# Single substitutions in a minibinder against a phage tail assembly chaperone

The starting design is a 94-residue minibinder that rests its third helix across a largely helical surface of its target, with its first helix touching alongside. The target is phage tail assembly chaperone protein E (also called 41 or 14) from the Pseudomonas aeruginosa group, and the sequence used may be a single domain of it.

Target sequence: MADKPHVTLKHPFNTAAGQKVARLEFRRLTVKDLRAANEQASGNAAIEELVLMSRAAGLVLEDLDAMDIADYKSAQEQFRLLSD

Starting design: SDDLPGETEAERIARHARKANAHAKRLISMTNRFQEQLENGDPIDPDEVEEYREIADAYRDHLSHIPGAPDSLWAFTLYRIVQETLEPLAEALN

Here is the predicted structure of the unmutated complex.
Amino acid sequence: MADKPHVTLKHPFNTAAGQKVARLEFRRLTVKDLRAANEQASGNAAIEELVLMSRAAGLVLEDLDAMDIADYKSAQEQFRLLSD
Amino acid sequence: SDDLPGETEAERIARHARKANAHAKRLISMTNRFQEQLENGDPIDPDEVEEYREIADAYRDHLSHIPGAPDSLWAFTLYRIVQETLEPLAEALN
């Protein structure tokens, strides 16, 4: 149940497809994910960060548009801590 | 520190960014090759593993000169993948 890195959102949101998200679970990223994010971002570091987060959480980039900024920062912090 | 005479701060940051990008590219290539070698049971060259460690350390050092860069998820993830690749490489060499 709690064996994957995760964060519980203070402000649940709906994905572009209409799925309610109240919790993010993070999968491990690979070099393929890094390359994909770099290519998709085309030199935009902020987009690159968002692409990596979406890939780690099993979302698409557009899903993050509805996410509360404080929750996003919490997700970043928890991803780093839980991936140590 | 390797400050260059007459270099502005913006120029110094750009120099470190170029070197970090070059190192990151090399780390990705080496990671792919090592992971394939580990999967196939191919021989591992200890000199190449040492070079990989050195490039990873240099990458982090260059990032430390770029405001905000050490905090990026991309940089963090690359470094973590390198460290995770180094573990089985060390086992294969022992």
């Amino acid at each position: 149940m709690a064996d994957k890195p995760h964060v519980t959102l203070k402000h649940p949101f709906n994905t572009a497809a209409g799925q309610k998200v109240a919790r993010l679970e993070f999968r491990r990223l690979t070099v393929k994910d890094l390359r994909a994010a770099n290519e998709q971002a085309s030199g935009n570091a902020a987009i690159e960060e968002l692409v990596l987060m979406s890939r780690a959480a099993g979302l698409v980039l557009e899903d993050l548009d509805a996410m509360d900024i404080a929750d996003y920062k919490s997700a970043q912090e928890q991803f780093r801590l839980l991936s140590d | 520190s390797d400050d260059l005479p007459g270099e502005t701060e913006a120029e110094r940051i750009a120099r470190h960014a170029r070197k970090a990008n070059a190192h990151a590219k090399r780390l990705i290539s080496m990671t792919n090759r090592f992971q394939e070698q580990l999967e196939n049971g191919d021989p591992i060259d200890p000199d190449e593993v040492e070079e990989y460690r050195e490039i990873a350390d240099a990458y982090r050092d260059h990032l430390s000169h770029i405001p905000g860069a050490p905090d990026s998820l991309w940089a963090f993830t690359l470094y973590r993948i390198v460290q995770e690749t180094l573990e089985p490489l060390a086992e294969a060499l022992n």

On binder helix 3, Leu73 and Phe76 meet the target's Phe79 and Arg80, while Trp74, Thr77, Leu78 and Ile81 gather around the target's Leu34. Binder Glu84 forms a salt bridge with target Arg28. From binder helix 1, Ile28 and Thr31 lean against target Val31. Every structure and every effect on binding described here comes from computation, not experiment.

1. It seems from the prediction that the W74D mutant binds far less strongly than the starting design. Binder Trp74 lies against the target's Leu34, Glu48 and Leu52 and donates a hydrogen bond to the Leu34 backbone. With aspartate, the binder cannot be placed reliably on the target. A short, charged side chain probably leaves the leucines uncovered and is repelled by the nearby glutamates. Tryptophan stays.

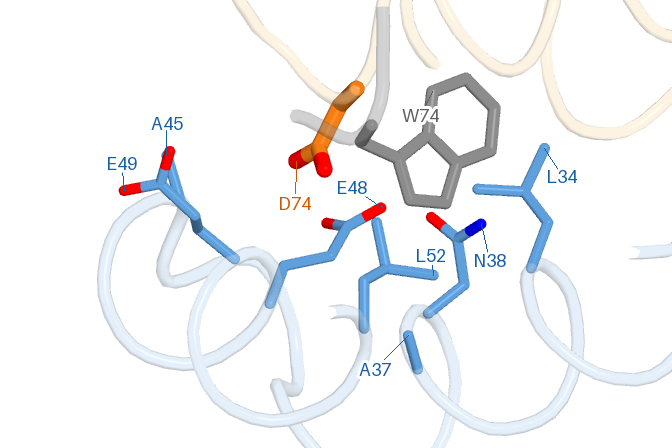
W74D near target Leu34, Glu48, Glu49 and Leu52, with the old side chain in gray, the new one in orange and the target's residues in blue. The close-ups each come from a single predicted structure, whose polar contacts are dashed; a bond that most other predictions lack is treated as absent in the text.

2. What N32E does to predicted binding is strengthen it. Asn32, on binder helix 1, only grazes the target's Val31 and Arg35. Glutamate, longer by one carbon and negatively charged, rests against the valine and forms a salt bridge with the arginine, and both contacts plausibly help. This mutant becomes the best design so far, and N32E is carried forward.

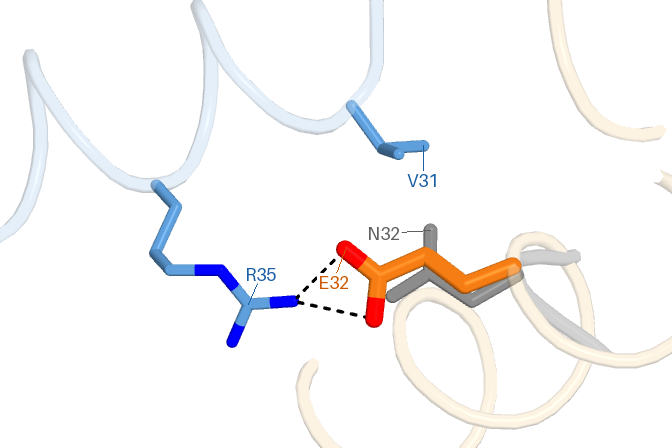
N32E beside target Val31 and Arg35.

3. Engineered into the best design so far, S72W greatly loosens modelled binding. Ser72, in the binder loop before helix 3, makes only glancing contact with target Glu49 and Arg80. Tryptophan settles against target Ala45 and Glu49, and helix 1 gains contacts with target Asn38, but binder Leu73 loses touch with target Glu49 and Arg80, and binder Trp74 loses its side-chain hydrogen bond. The bulky ring appears to shift how the binder sits. Serine is kept.

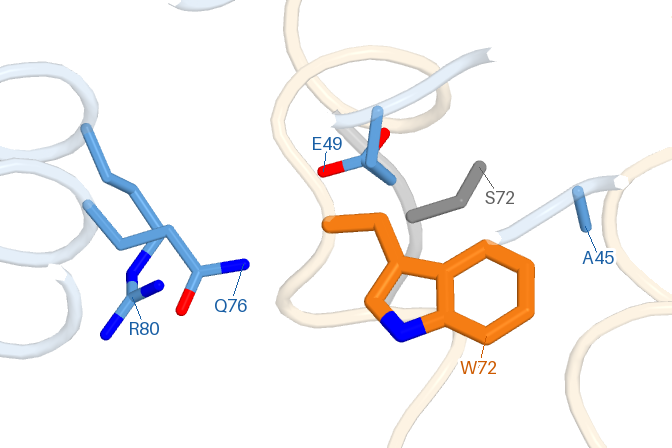
S72W with target Ala45, Glu49, Gln76 and Arg80.

4. I28Y is worth a look, because it is predicted to impair binding severely. Binder Ile28 rests on target Val31. Tyrosine keeps that contact and also reaches target Arg35, while binder Trp74 picks up target Asn38. These added contacts do not explain the loss, although a long, rigid ring may fit poorly in a space suited to a compact aliphatic group. The substitution is dropped.

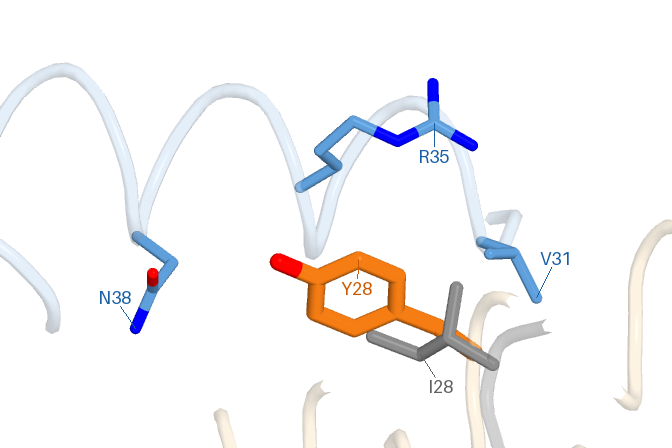
I28Y with target Val31, Arg35 and Asn38.

5. The F76N mutant seems, by computation, to bind less strongly than the best design so far. In that design the ring of binder Phe76 lies along target Arg80, whereas asparagine only brushes target Ser83. Backbone hydrogen bonds also disappear, from binder Asp71 to target Arg80 and from binder Leu73 and Trp74 to target Glu49. The ring probably helps seat the beginning of helix 3, and it is retained.

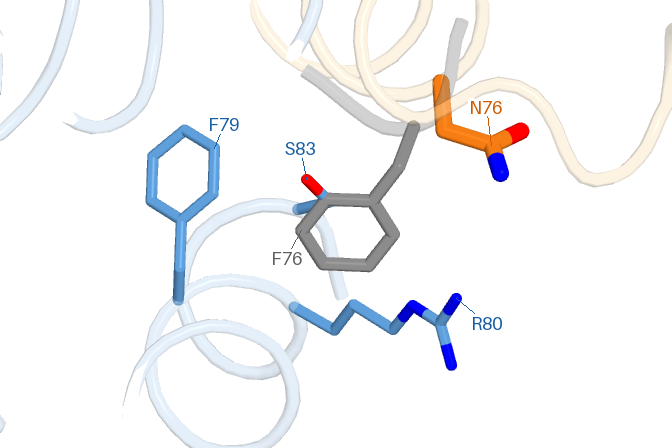
F76N facing target Phe79, Arg80 and Ser83.

6. What E32L does to computed binding is weaken it. Leucine at this binder position still touches target Val31, as glutamate does, but cannot form the salt bridge with target Arg35. The comparison separates the two roles of the glutamate and suggests that nonpolar contact alone does not account for its benefit. Glutamate remains.

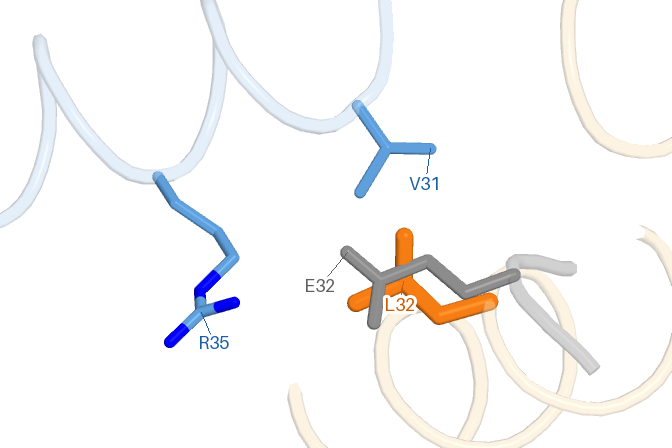
E32L beside target Val31 and Arg35.

7. Introduced into the best design so far, L73M leaves predicted binding about the same. Binder Leu73 here contacts target Glu49, Phe79 and Arg80, while methionine lies among target Leu52, Met53 and Phe79 and keeps the backbone hydrogen bond to Glu49. Binder Arg80 also gains a hydrogen bond to the backbone of target Leu29. Two hydrophobic side chains of similar size apparently serve equally well, and leucine stays.

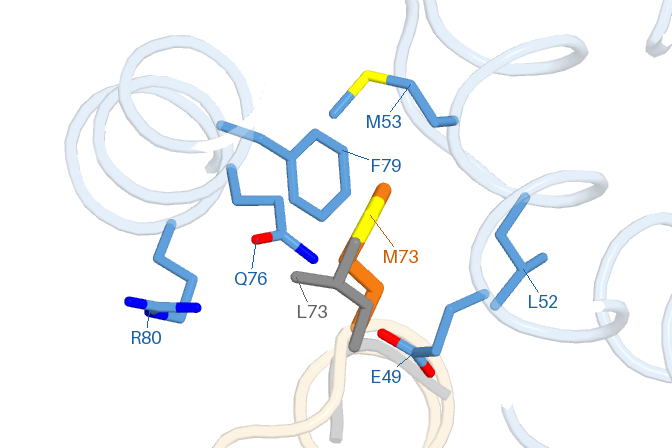
L73M among target Glu49, Leu52, Met53, Phe79 and Arg80.

8. I28D merits a look, because it sharply impairs expected binding. The contact between binder Ile28 and target Val31 is hydrophobic, and with aspartate no dependable arrangement of the complex emerges. A carboxylate pressed against valine would have to shed water without gaining a polar partner, which is a likely cause. Isoleucine is kept, having outperformed both a larger and a charged replacement.

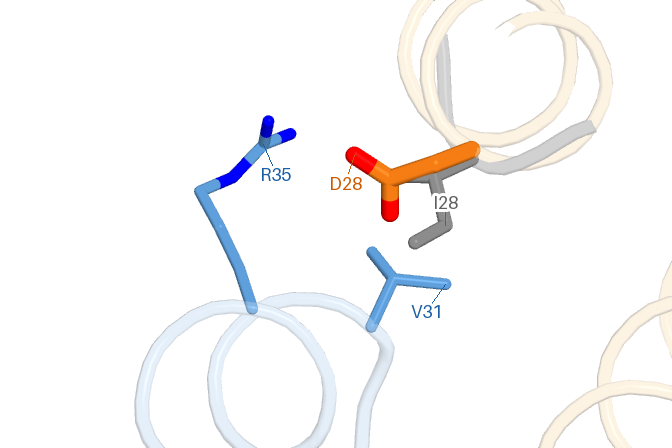
I28D laid onto the earlier design's pose, with target Val31 and Arg35.

9. It seems that the D71N mutant, as modelled, binds about as strongly as the best design so far. This binder loop residue hydrogen-bonds to target Arg80 through its backbone, and asparagine does the same. A main-chain interaction need not depend on side-chain charge, which may be why removing the charge matters so little. The substitution is not carried forward.

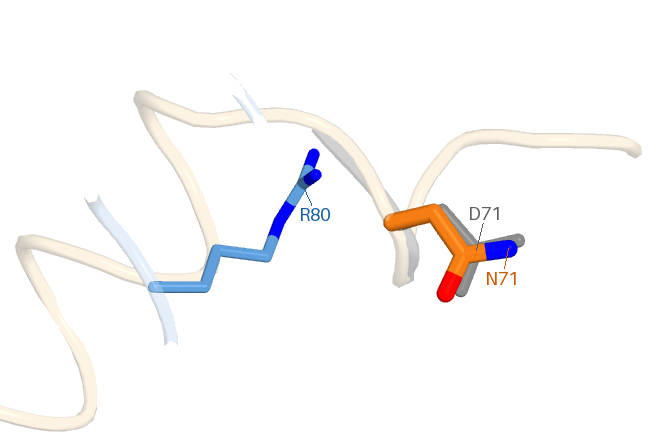
D71N next to target Arg80.

10. What I81Y does to predicted binding is weaken it greatly. Ile81, on binder helix 3, sits against target Thr30 and Val31, and tyrosine touches the same pair. Elsewhere, binder Ile28 gains contact with target Arg35, and binder Trp74 with target Asn38. The contacts offer no clear cause, but as with I28Y, the surface around the valine may accommodate an aromatic ring badly. Isoleucine remains.

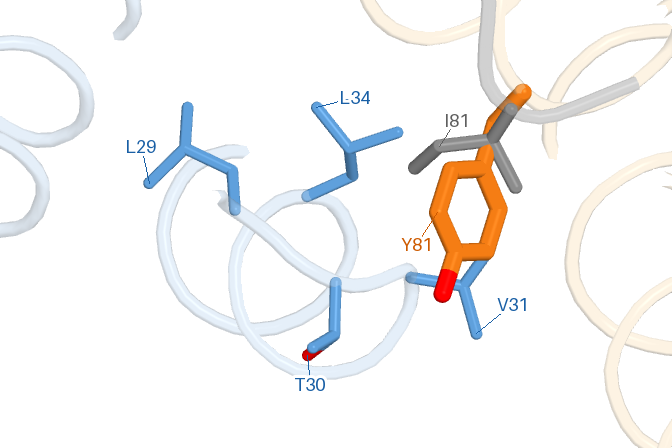
I81Y with target Leu29, Thr30, Val31 and Leu34.

11. Built into the best design so far, S72Y loosens computed binding. Tyrosine leans on target Glu49, which the binder's serine scarcely reaches. Binder Ile28 and Leu73 find additional partners, but Leu73 parts from target Arg80, and binder Ile81 from target Val31. The penalty is smaller than with tryptophan, yet both results suggest that bulk at this loop position disturbs the rest of the interface. Serine again stays.

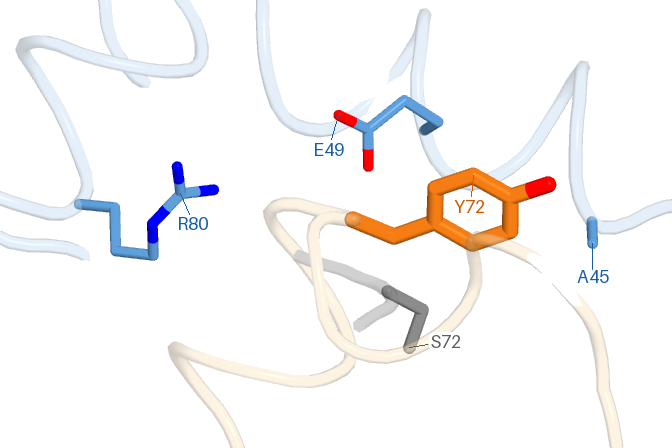
S72Y with target Ala45, Glu49 and Arg80.

12. L73W is worth examining, because it strongly impairs modelled binding. Where the binder's leucine touches target Glu49, Phe79 and Arg80, tryptophan reaches among target Phe26, Leu52, Met53 and Phe79. Its own backbone hydrogen bond to target Glu49 survives, but that of binder Trp74 is lost. Since methionine is tolerated, the likely problem is size and rigidity, with the indole nudging the helix out of position. Leucine is retained.

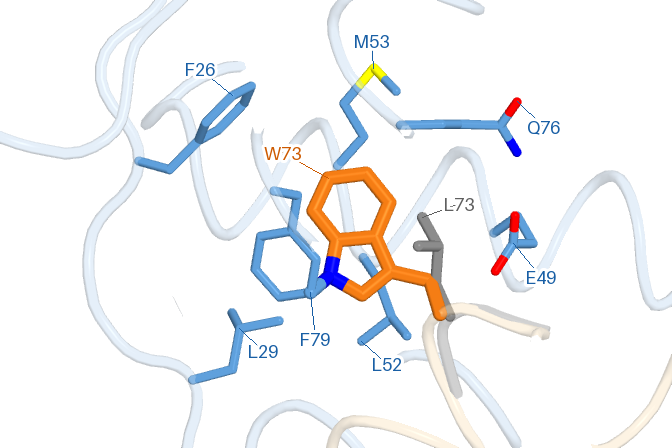
L73W among target Phe26, Glu49, Leu52, Met53 and Phe79.

13. The R80A mutant appears, in the prediction, to bind less strongly than the best design so far. The binder's Arg80, on helix 3, is close to the target's Arg28, so alanine removes an encounter between like charges. However, the long side chain also lies against target Ser83, which alanine hardly reaches. That contact may be worth more than the repulsion costs, and arginine is kept.

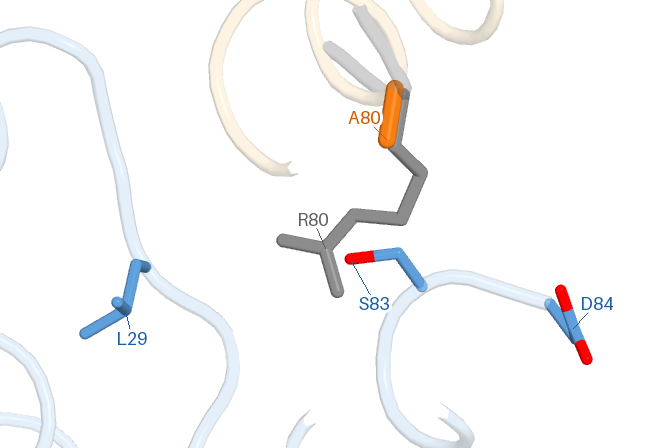
Binder substitution R80A with target Leu29, Ser83 and Asp84.

14. What E32R does to expected binding is weaken it. Arginine keeps the contact with target Val31 but puts a positive charge beside target Arg35, where the binder's glutamate makes a salt bridge. The backbone hydrogen bond from binder Trp74 to target Glu49 is also lost. Together with the asparagine and leucine results, this points to a preference for negative charge, and glutamate stays.

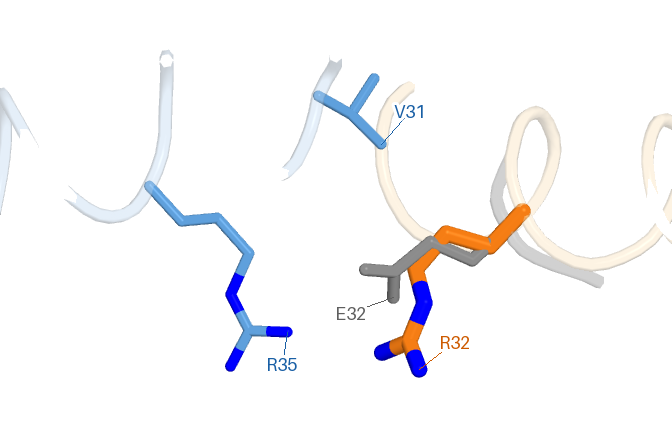
E32R beside target Val31 and Arg35.

15. Engineered into the best design so far, R80S loosens predicted binding. Serine makes no persistent contact with the target, giving up the binder arginine's contact with target Ser83 along with its proximity to target Arg28. A small polar residue thus falls short as alanine does, which suggests that reach is what counts here. Arginine remains.

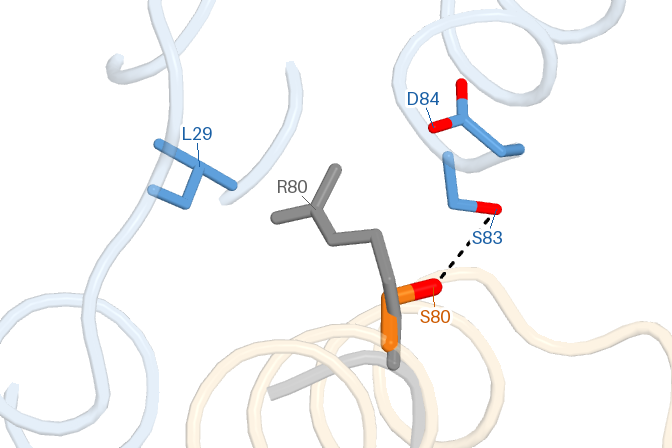
Binder substitution R80S with target Leu29, Ser83 and Asp84.

16. L78K deserves a look, because it impairs computed binding. Like the leucine it replaces on binder helix 3, lysine touches target Leu34, and it adds a salt bridge with target Glu48, while helix 1 gains hydrogen bonds to target Asn38. However, binder Ile28 leaves target Val31, binder Leu73 leaves target Arg80, and binder Trp74 loses its side-chain hydrogen bond. The new ion pair probably does not repay the cost of bringing a charge into a hydrophobic cluster. Leucine is kept.

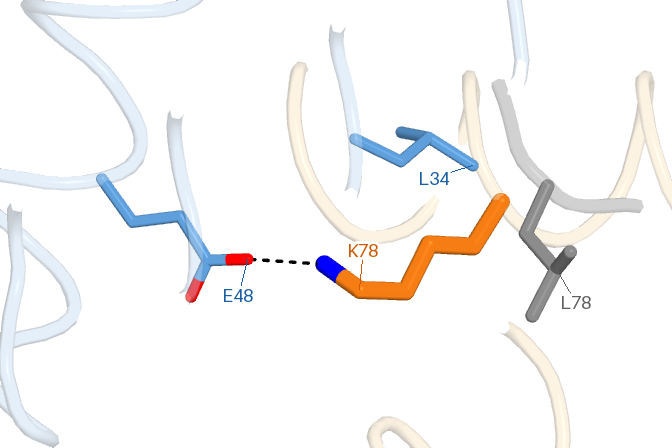
L78K with target Leu34 and Glu48.

17. It seems from the prediction that the W74M mutant binds more strongly than the best design so far. Methionine keeps the tryptophan's contacts with target Leu34, Glu48 and Leu52 and the backbone hydrogen bond to target Glu49. The indole's hydrogen bond goes, as do the contacts of binder Leu73's side chain with target Glu49 and Arg80, but binder Asn21 and Lys25 now hydrogen-bond to target Asn38. Similar shifts accompany S72W and L78K, so they cannot alone explain the gain. The slimmer, flexible side chain may let both helices settle without crowding or a buried charge. W74M is carried forward.

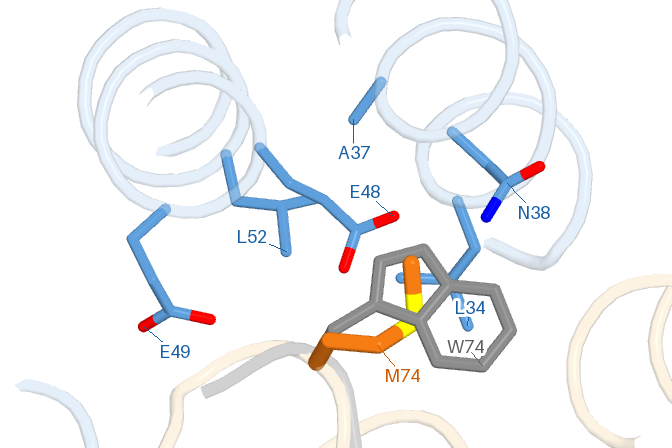
W74M with target Leu34, Asn38, Glu48, Glu49 and Leu52.

The best design overall is N32E/W74M. It is predicted to bind far more strongly than the starting design, and its interface is modelled with confidence.

Final design: SDDLPGETEAERIARHARKANAHAKRLISMTERFQEQLENGDPIDPDEVEEYREIADAYRDHLSHIPGAPDSLMAFTLYRIVQETLEPLAEALN

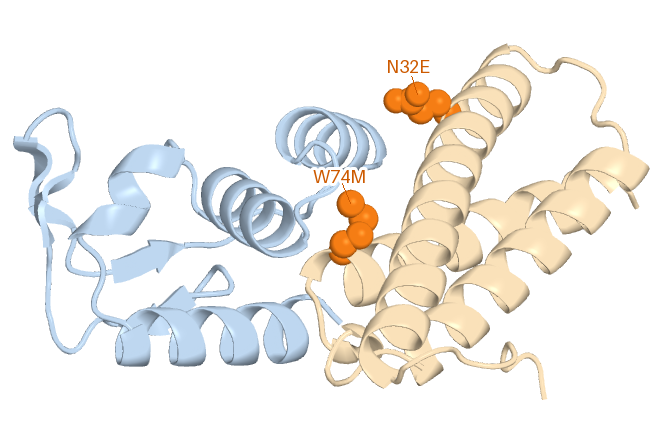
The whole final complex, with the target in pale blue, the binder in pale orange and the N32E/W74M side chains as orange spheres.

The predictions favor a binder whose helix 3 presents a closely fitted hydrophobic face. Position 73 takes leucine or methionine against target Leu52, Met53 and Phe79. Position 74 needs a nonpolar side chain against target Leu34 and Leu52, with methionine preferred to tryptophan. Binder Phe76 covers target Phe79 and Arg80, and the binder's aliphatic Leu78 and Ile81, joined by Ile28 from helix 1, enclose target Val31 and Leu34.

Around this core, the predictions favor glutamate at binder position 32 to pair with target Arg35, the small serine at 72, and the long arginine at 80 despite a like charge nearby. Binder position 71 acts through its backbone and accepts aspartate or asparagine.

The changes to avoid in the binder are large aromatic rings at 28, 72, 73 and 81, aspartate at 28 or 74, lysine at 78, loss of the negative charge at 32, and short side chains at 76 and 80. Several mutants add contacts and still lose predicted affinity, so a new contact is best judged by how well the rest of the interface accommodates it.